The starting design is an antibody Fv set against the molybdopterin synthase sulfur carrier subunit from Reinekea. All structures and binding outcomes here are predictions, untested by experiment.

Target sequence: MNTITVKFFARLREQSGVDAMDLEIGDMTKLSELIAQLQDQHQDWTILQQKNLMAAVNHSMITDDCLLAAGDEVALFPPVTGG

Starting design: VH: QVQLPESGPRLVKPSETLSLTCSVSGESVTNSNNVWTWIRQHPGKGLEWIGNIRHDGSTNYSPSLKTRLTISIDTSKNQFYLRLNSATAADTAVYYCARFNTNLGVTSTSHYGMDVWGQGTTVTVSS VL: DIVMTQSPLSLPVTPGEPASISCRSSQSIEYLFGVLYLDWYLQKPGQSPQLLIYLGSNRASGVPDRFSGSGSGTYFTLKISRVEAEDVGVYYCMQRFETPWTFGQGTKVEIK

The two are predicted to dock like this:
Amino acid sequence: MNTITVKFFARLREQSGVDAMDLEIGDMTKLSELIAQLQDQHQDWTILQQKNLMAAVNHSMITDDCLLAAGDEVALFPPVTGG
Amino acid sequence: QVQLPESGPRLVKPSETLSLTCSVSGESVTNSNNVWTWIRQHPGKGLEWIGNIRHDGSTNYSPSLKTRLTISIDTSKNQFYLRLNSATAADTAVYYCARFNTNLGVTSTSHYGMDVWGQGTTVTVSS
Amino acid sequence: DIVMTQSPLSLPVTPGEPASISCRSSQSIEYLFGVLYLDWYLQKPGQSPQLLIYLGSNRASGVPDRFSGSGSGTYFTLKISRVEAEDVGVYYCMQRFETPWTFGQGTKVEIK
């Protein structure tokens, strides 16, 4: 019964064809597990597979794993291309 | 309860095609959360991943078997299949089908990963 | 292909004692945010494999809390805090960071 919203930005939004999706997660679900699920379900979203994917939870950029809670918003960004 | 019995001939002659069926009960093979998987285990040895198929028909094959291997799905029968052409004695093994569940919703009967396995079927390739 | 190497290959244990199994990968199987693409399976005598641990450290439902997984990068460990008779069998680590998915050689745990 824990529903979260995943938002996709930039080229990841274009590649996925959606701006956002709602996902059901179990209790004690971590961001790392959510990312694993999306990668396992969407092998054709190659931007999601990149080594420098960025994420924010509730508008705060994060670099480490964290627990997710019902109503959380997870934003996924493709890597920024350096010059 | 989800069950994945394997079936097919127990004896296959060299050069013939090894063909196995995994019959899925308790859920649909079209469930997009699942990756349908074949694993084998040679006599006295460990586990070897053969390949998998997704609900949309896309496949991944072990490189060592790829040239001889076909995995397919039949949604009307709720089954998926393994075909391995040009069988040799080296293909003698216990063959398992397994469900790789990609849904994070953990229950008493489902878990993220290869959470349901068939009982296994022994296939011998011999003259 | 990513090679998974388990140690030890044979592990005789006394009931009630701890046990530890290690697994090494030939390259990192860790993704960003700590995603560790490593699962552990137990194959009890005469049975099909069963999932124990997914994504490095998460116990599958019904797996006793005496089982724990840990590790990062290329080195991973499964620990059994107090071995029981029902824990005998062959334990496999498996990576699914990339295809082909590959298993370690297995660690046979048996009562001595």

Numbering is sequential along each chain. Antibody residues are marked VH or VL, and unmarked residues belong to the target.

The Fv straddles the target helix running from Leu31 to Gln41. CDR-H3 lies against Gln37, Asp40 and Gln41, while CDR-L1 covers Ile35 and Gln39 and reaches the loop around Lys51. CDR-L2 meets Glu33 near the start of the helix, and CDR-H2 and CDR-L3 converge on Asp40 near its end.

## Design 1: VH Tyr112Gly

VH Tyr112, in CDR-H3, rests on Gln37 and hydrogen-bonds to Asp40 and the backbone of Ala36 and Gln37. With glycine here, predicted affinity decreases. No reliable pose emerges, presumably because glycine cannot replace the ring and hydroxyl that engage the helix.

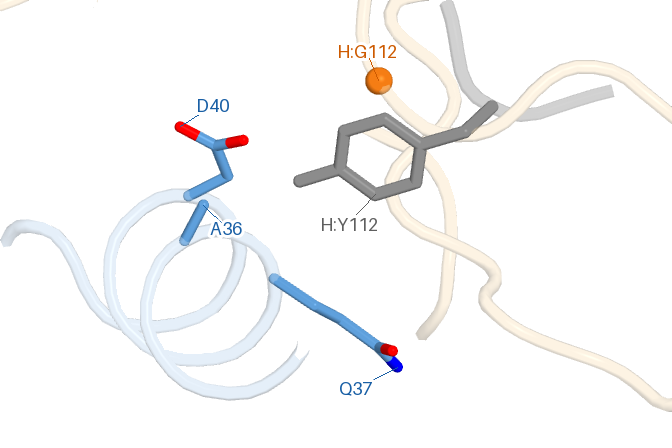
VH Tyr112Gly beside Ala36, Gln37 and Asp40, with the old side chain gray, the new residue orange and target residues blue. In every panel, a dashed line is a polar contact in that particular model; the text follows the consensus of the predictions, so the two can differ.

## Design 2: VH Thr102Ser

Serine removes one methyl from VH Thr102, which touches Asp40 and Gln41 and hydrogen-bonds to the latter. By the model, this design is far less likely to bind. Its placement is uncertain, but since serine keeps the hydroxyl, the lost branching is the likely cause.

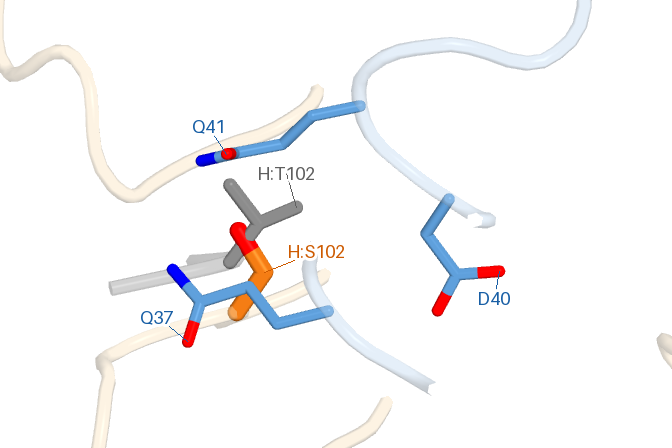
VH Thr102Ser with Gln37, Asp40 and Gln41.

## Design 3: VL Arg96Leu

Leucine replaces VL Arg96, the CDR-L3 residue that forms a salt bridge with Asp40. Predicted affinity decreases sharply, and the Fv finds no dependable position. A hydrocarbon side chain probably leaves the enclosed carboxylate without a countercharge.

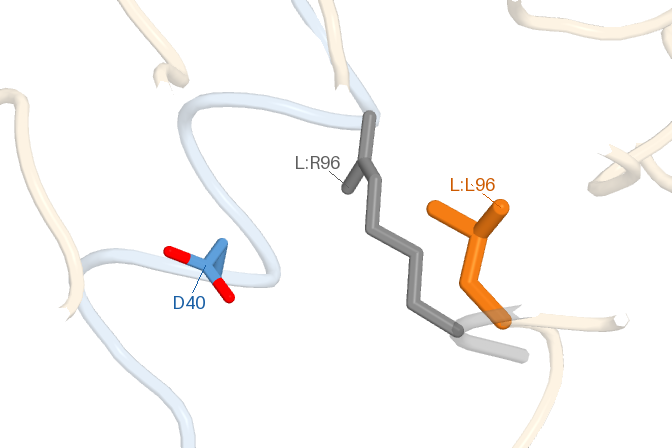
VL Arg96Leu next to Asp40.

## Design 4: VL Tyr37Trp

VL Tyr37, in CDR-L1, leans on Ala36 and hydrogen-bonds to Gln39. Tryptophan makes binding less likely, by the model. The complex is too uncertain to read, though the larger indole may fit poorly and lacks tyrosine's hydroxyl.

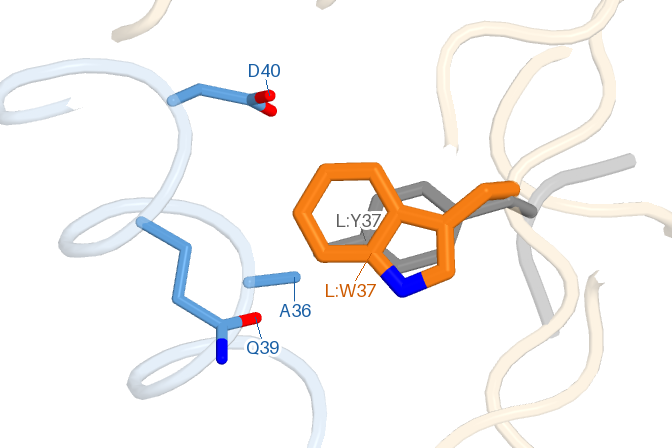
VL Tyr37Trp facing Ala36, Gln39 and Asp40.

## Design 5: VL Ser28Asp

This edit puts a negative charge at VL Ser28, a CDR-L1 residue with no consistent target contact. Predicted affinity increases, and this becomes the working design.

The aspartate has no lasting partner either. Elsewhere, VL Tyr54 engages Glu33 and VL Ser57 hydrogen-bonds to Lys30, while the bonds from VH Asn60 to Gln43 and VL Asn58 to Glu33 disappear. These distant shifts do not clearly explain the gain.

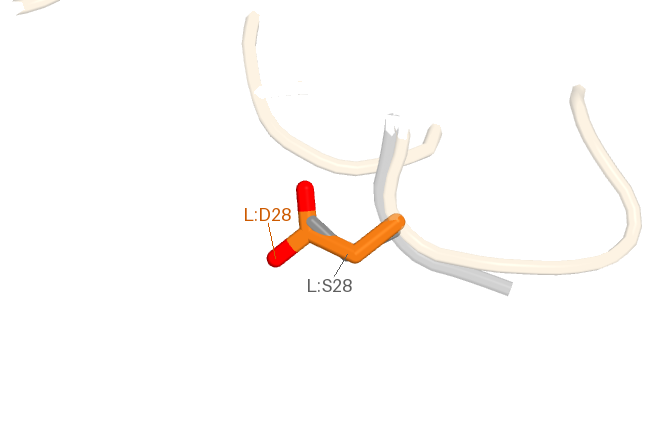
VL Ser28Asp, with no target residue near enough to show.

## Design 6: VL Tyr37Lys

Lysine now replaces VL Tyr37 against Ala36 and Gln39. Predicted affinity is about unchanged, so the tyrosine stays. Lysine keeps both contacts and adds a salt bridge to Asp40, and VL Asp28 pairs with Lys51. However, VL Tyr31 loses its contact with Ile35 and two hydrogen bonds to the target backbone, which may cancel the benefit.

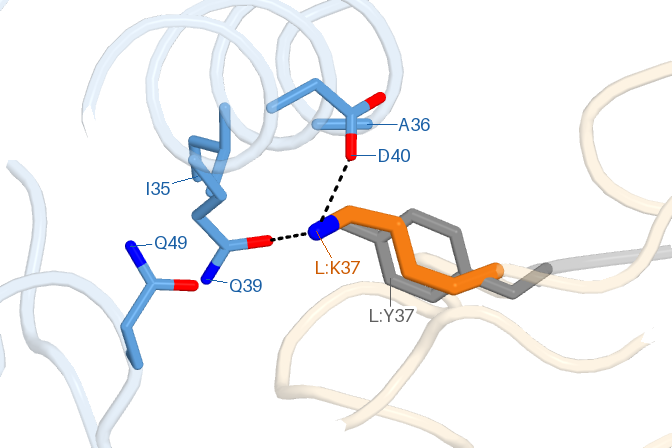
VL Tyr37Lys among Ile35, Ala36, Gln39, Asp40 and Gln49.

## Design 7: VL Val35Ile

VL Val35 sits against Ser32, Ile35 and Ala36, and isoleucine lengthens it by one carbon. The model finds this design less likely to bind. The Ala36 contact goes and VL Tyr31 loses several of its own, suggesting that extra bulk nudges CDR-L1 out of place.

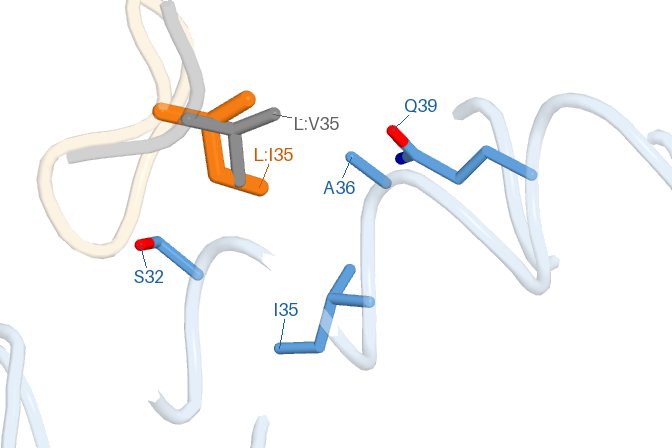
VL Val35Ile against Ser32, Ile35, Ala36 and Gln39.

## Design 8: VH Tyr112Asn

Asparagine puts a short polar group in place of VH Tyr112, which covers Ala36 and Gln37 and hydrogen-bonds to their backbone and to Asp40. A large decrease in predicted affinity follows, with no trustworthy pose. Taken with the glycine edit, this suggests that the site needs tyrosine's reach and flat surface.

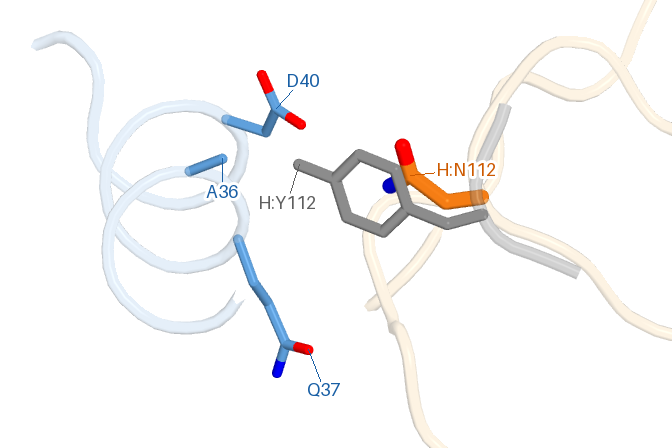
VH Tyr112Asn near Ala36, Gln37 and Asp40.

## Design 9: VL Tyr54Arg

The framework residue VL Tyr54 lies against Glu33 and hydrogen-bonds to it. With arginine, predicted affinity decreases. A salt bridge to Glu33 forms, but VL Ser57 and VL Asn58 lose their hydrogen bonds to Lys30. The charge pair probably fails to repay those bonds and the ring's packing.

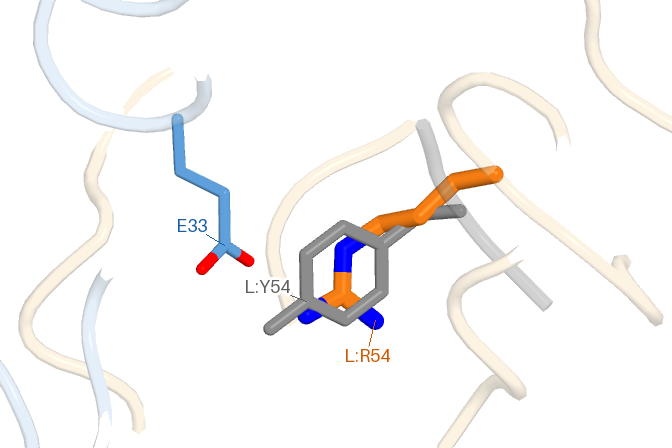
VL Tyr54Arg beside Glu33.

## Design 10: VH Thr102Ile

VH Thr102, touching Asp40 and hydrogen-bonding to Gln41 through both backbone and side chain, becomes isoleucine. By the model, binding is about as likely as before, and the edit is not kept. Isoleucine contacts both residues without hydrogen bonds. Given the serine result, a beta-branched shape seems to matter more than the hydroxyl.

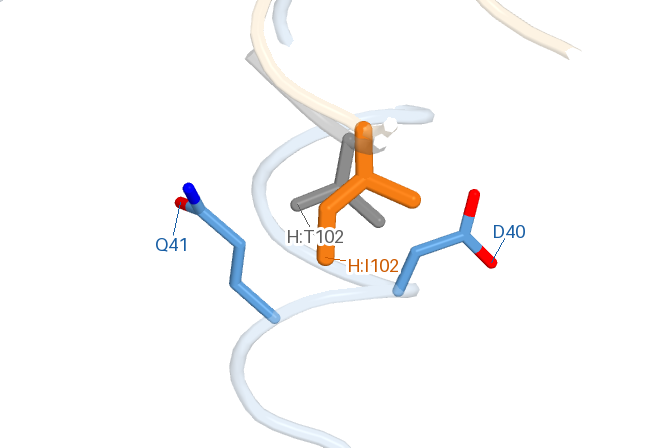
VH Thr102Ile with Asp40 and Gln41.

## Design 11: VH Arg54Gln

From CDR-H2, VH Arg54 hydrogen-bonds to the Asp40 backbone and lies along Gln43. Glutamine leaves the design much less likely to bind, by the model. It only grazes Gln41, His42 and Gln43, and is probably too short to reach the carbonyl at the helix end, where a positive charge is also generally favorable.

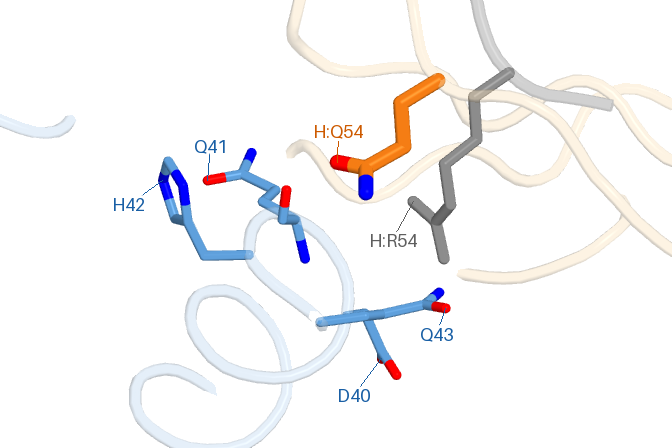
VH Arg54Gln near Asp40, Gln41, His42 and Gln43.

## Design 12: VL Leu32Arg

Arginine replaces VL Leu32, which rests on Lys51, Asn52 and Leu53. Predicted affinity increases, and the edit joins VL Ser28Asp in the working design. The arginine still lies against Lys51 and adds a hydrogen bond to the Leu53 backbone, although VL Tyr31 loses one to Leu48. A long hydrogen-bond donor plausibly suits this polar loop better than leucine does.

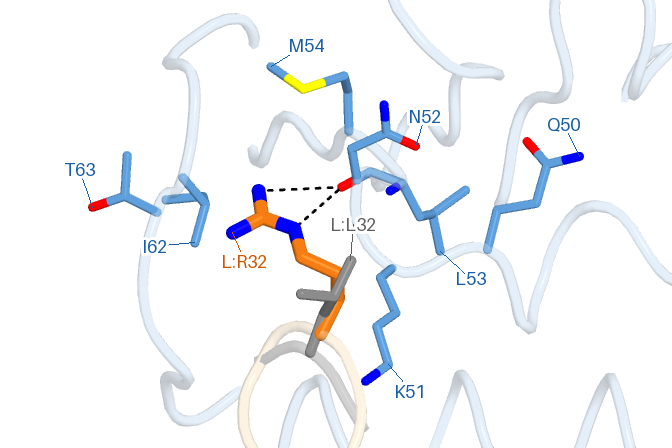
VL Leu32Arg along Gln50, Lys51, Asn52, Leu53 and Met54.

## Design 13: VL Tyr37Lys

The lysine edit returns, now with VL Arg32 present and VL Tyr37 touching only Ala36. This design is more likely to bind, by the model, and becomes the working design.

Lysine contacts Ala36, hydrogen-bonds to Gln39 and forms a salt bridge with Asp40. VH Val106 also reaches Glu24 and Ile25, while VL Arg32 loses its bond to Leu53 and VH Thr102 loosens from Gln41. The difference from design 6 may be that the tyrosine has already lost its Gln39 bond, so replacing it costs less.

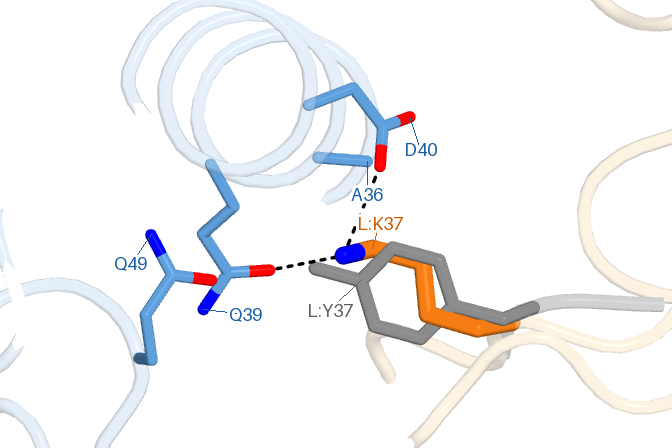
VL Tyr37Lys with Ala36, Gln39, Asp40 and Gln49.

## Design 14: VH Arg54Thr

VH Arg54, now hydrogen-bonded to Gln43 as well as the Asp40 backbone, is shortened to threonine. Predicted affinity decreases steeply. Threonine merely brushes Gln41, and CDR-H3 loses backbone hydrogen bonds to Gln37 and Gln41. As with glutamine, the missing length and charge are the likely cause.

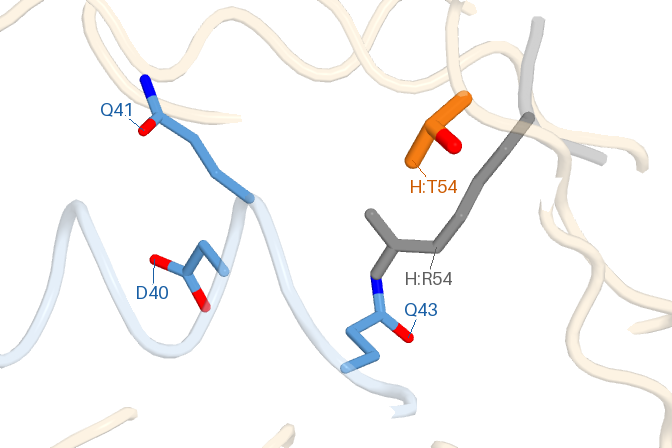
VH Arg54Thr near Asp40, Gln41 and Gln43.

## Design 15: VL Arg32Phe

Phenylalanine takes the place of VL Arg32, which touches Asn52 and shares a backbone-to-backbone hydrogen bond with Lys51. Binding becomes less likely, by the model. That bond survives, but the Asn52 contact and the backbone bond from VL Asp28 to Lys51 are lost. Like leucine, phenylalanine may be too nonpolar for this loop.

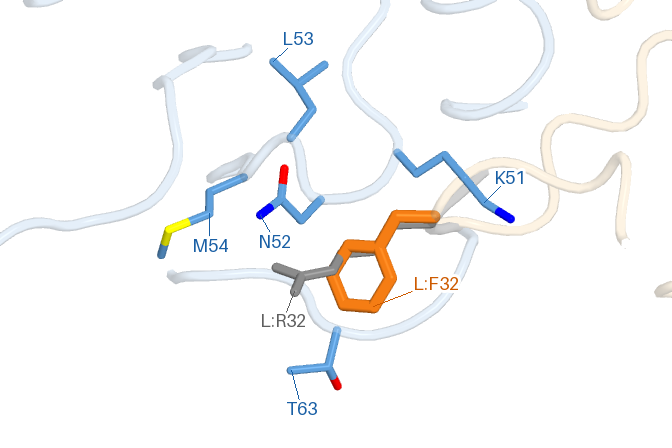
VL Arg32Phe beside Lys51, Asn52, Leu53, Met54 and Thr63.

## Design 16: VL Phe33Leu

VL Phe33 covers a largely hydrophobic patch formed by Leu31, Ile35, Met54, Ala55 and Ile62 through Asp64. With leucine, predicted affinity holds roughly steady, and the working design keeps phenylalanine. Leucine retains Ile35, Met54, Ala55 and Ile62, so this nonpolar core probably supplies most of the benefit.

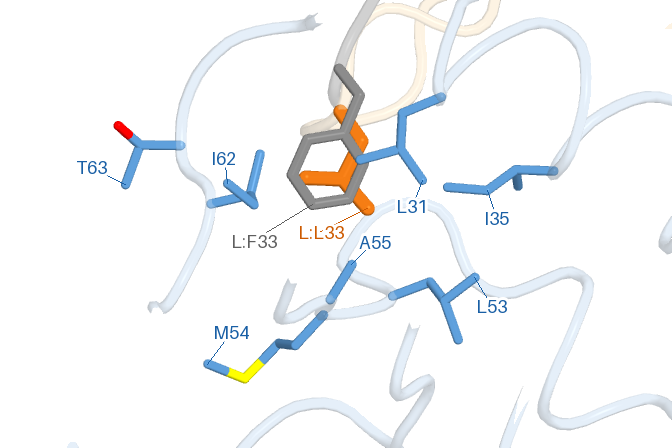
VL Phe33Leu among Leu31, Ile35, Met54, Ala55 and Ile62.

## Design 17: VH Gly105Ile

Isoleucine adds a side chain at VH Gly105, which only skims Ile25, Gly26 and Gln37. The model rates binding about equally likely, so glycine stays. Isoleucine meets Leu23, Thr29, Glu33, Leu34 and Gln37 and makes backbone hydrogen bonds. Meanwhile, VH Leu104 loses its packing against Gln37 and VH Val106 leaves Ile25, so the loop appears to trade one set of contacts for another.

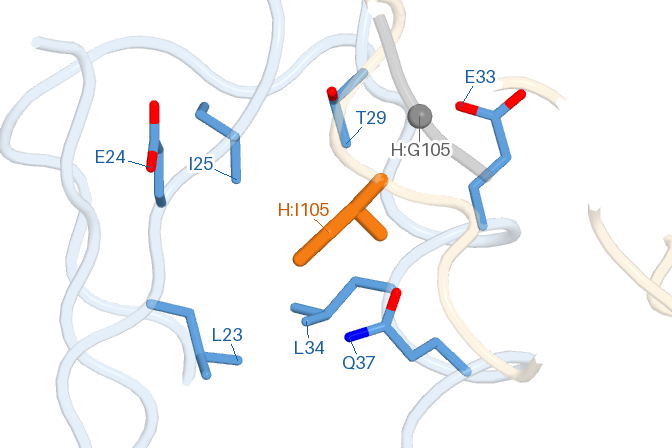
VH Gly105Ile near Leu23, Thr29, Glu33, Leu34 and Gln37, with the old binder overlaid on the new pose.

## Design 18: VH Phe100Leu

VH Phe100, whose ring abuts Asp40, becomes leucine. Predicted affinity decreases. Leucine still touches Asp40, but hydrogen bonds from VH Arg54 to the Asp40 backbone and from VH Asn60 to Gln43 vanish. The ring may help seat the helix end against CDR-H2.

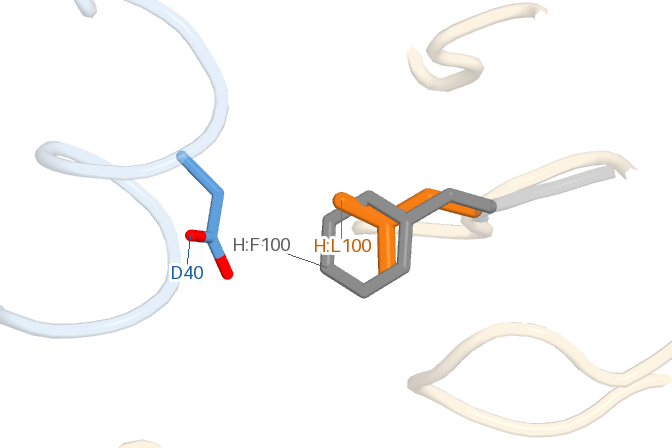
VH Phe100Leu next to Asp40.

## The final design

Design 13 is the best overall, carrying VL Ser28Asp/Leu32Arg/Tyr37Lys with VH unchanged. Its interface is confidently predicted, and by the model it is far more likely to bind than the starting design.

Final sequence: VH: QVQLPESGPRLVKPSETLSLTCSVSGESVTNSNNVWTWIRQHPGKGLEWIGNIRHDGSTNYSPSLKTRLTISIDTSKNQFYLRLNSATAADTAVYYCARFNTNLGVTSTSHYGMDVWGQGTTVTVSS VL: DIVMTQSPLSLPVTPGEPASISCRSSQDIEYRFGVLKLDWYLQKPGQSPQLLIYLGSNRASGVPDRFSGSGSGTYFTLKISRVEAEDVGVYYCMQRFETPWTFGQGTKVEIK

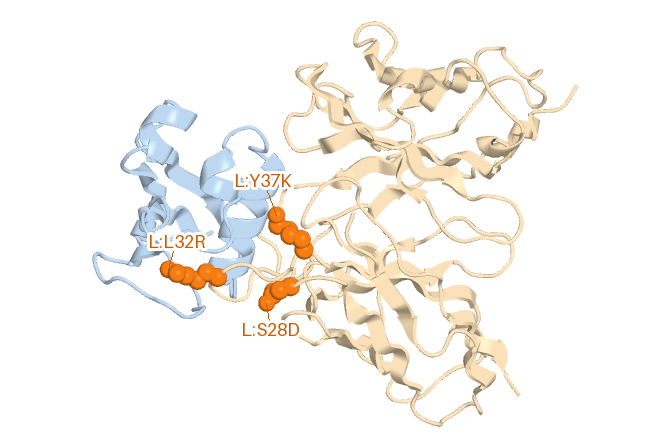
The whole final complex, with the target pale blue, the binder pale orange and side chains that differ from the start as orange spheres.

## What this target wants

The predictions favor a binder organized around Asp40, with VL Arg96 and VL Lys37 pairing with its carboxylate and VH Arg54 reaching its backbone. Around these charges, they favor aromatic rings at VH Phe100 and VH Tyr112 and a beta-branched residue at VH position 102.

In CDR-L1, the model prefers a compact valine at VL position 35, phenylalanine or leucine at VL position 33, and arginine at VL position 32 against the polar loop. VL Asp28 helps too, although its salt bridge to Lys51 appears only alongside later edits.

The edits to avoid, on these predictions, are those that shorten the arginines or aromatics around Asp40, add bulk at VL positions 35 or 37, or trade VL Tyr54 for arginine. New contacts may bring no gain when neighboring ones are lost, and an edit that is neutral in one background, as VL Tyr37Lys is, can increase predicted affinity in another.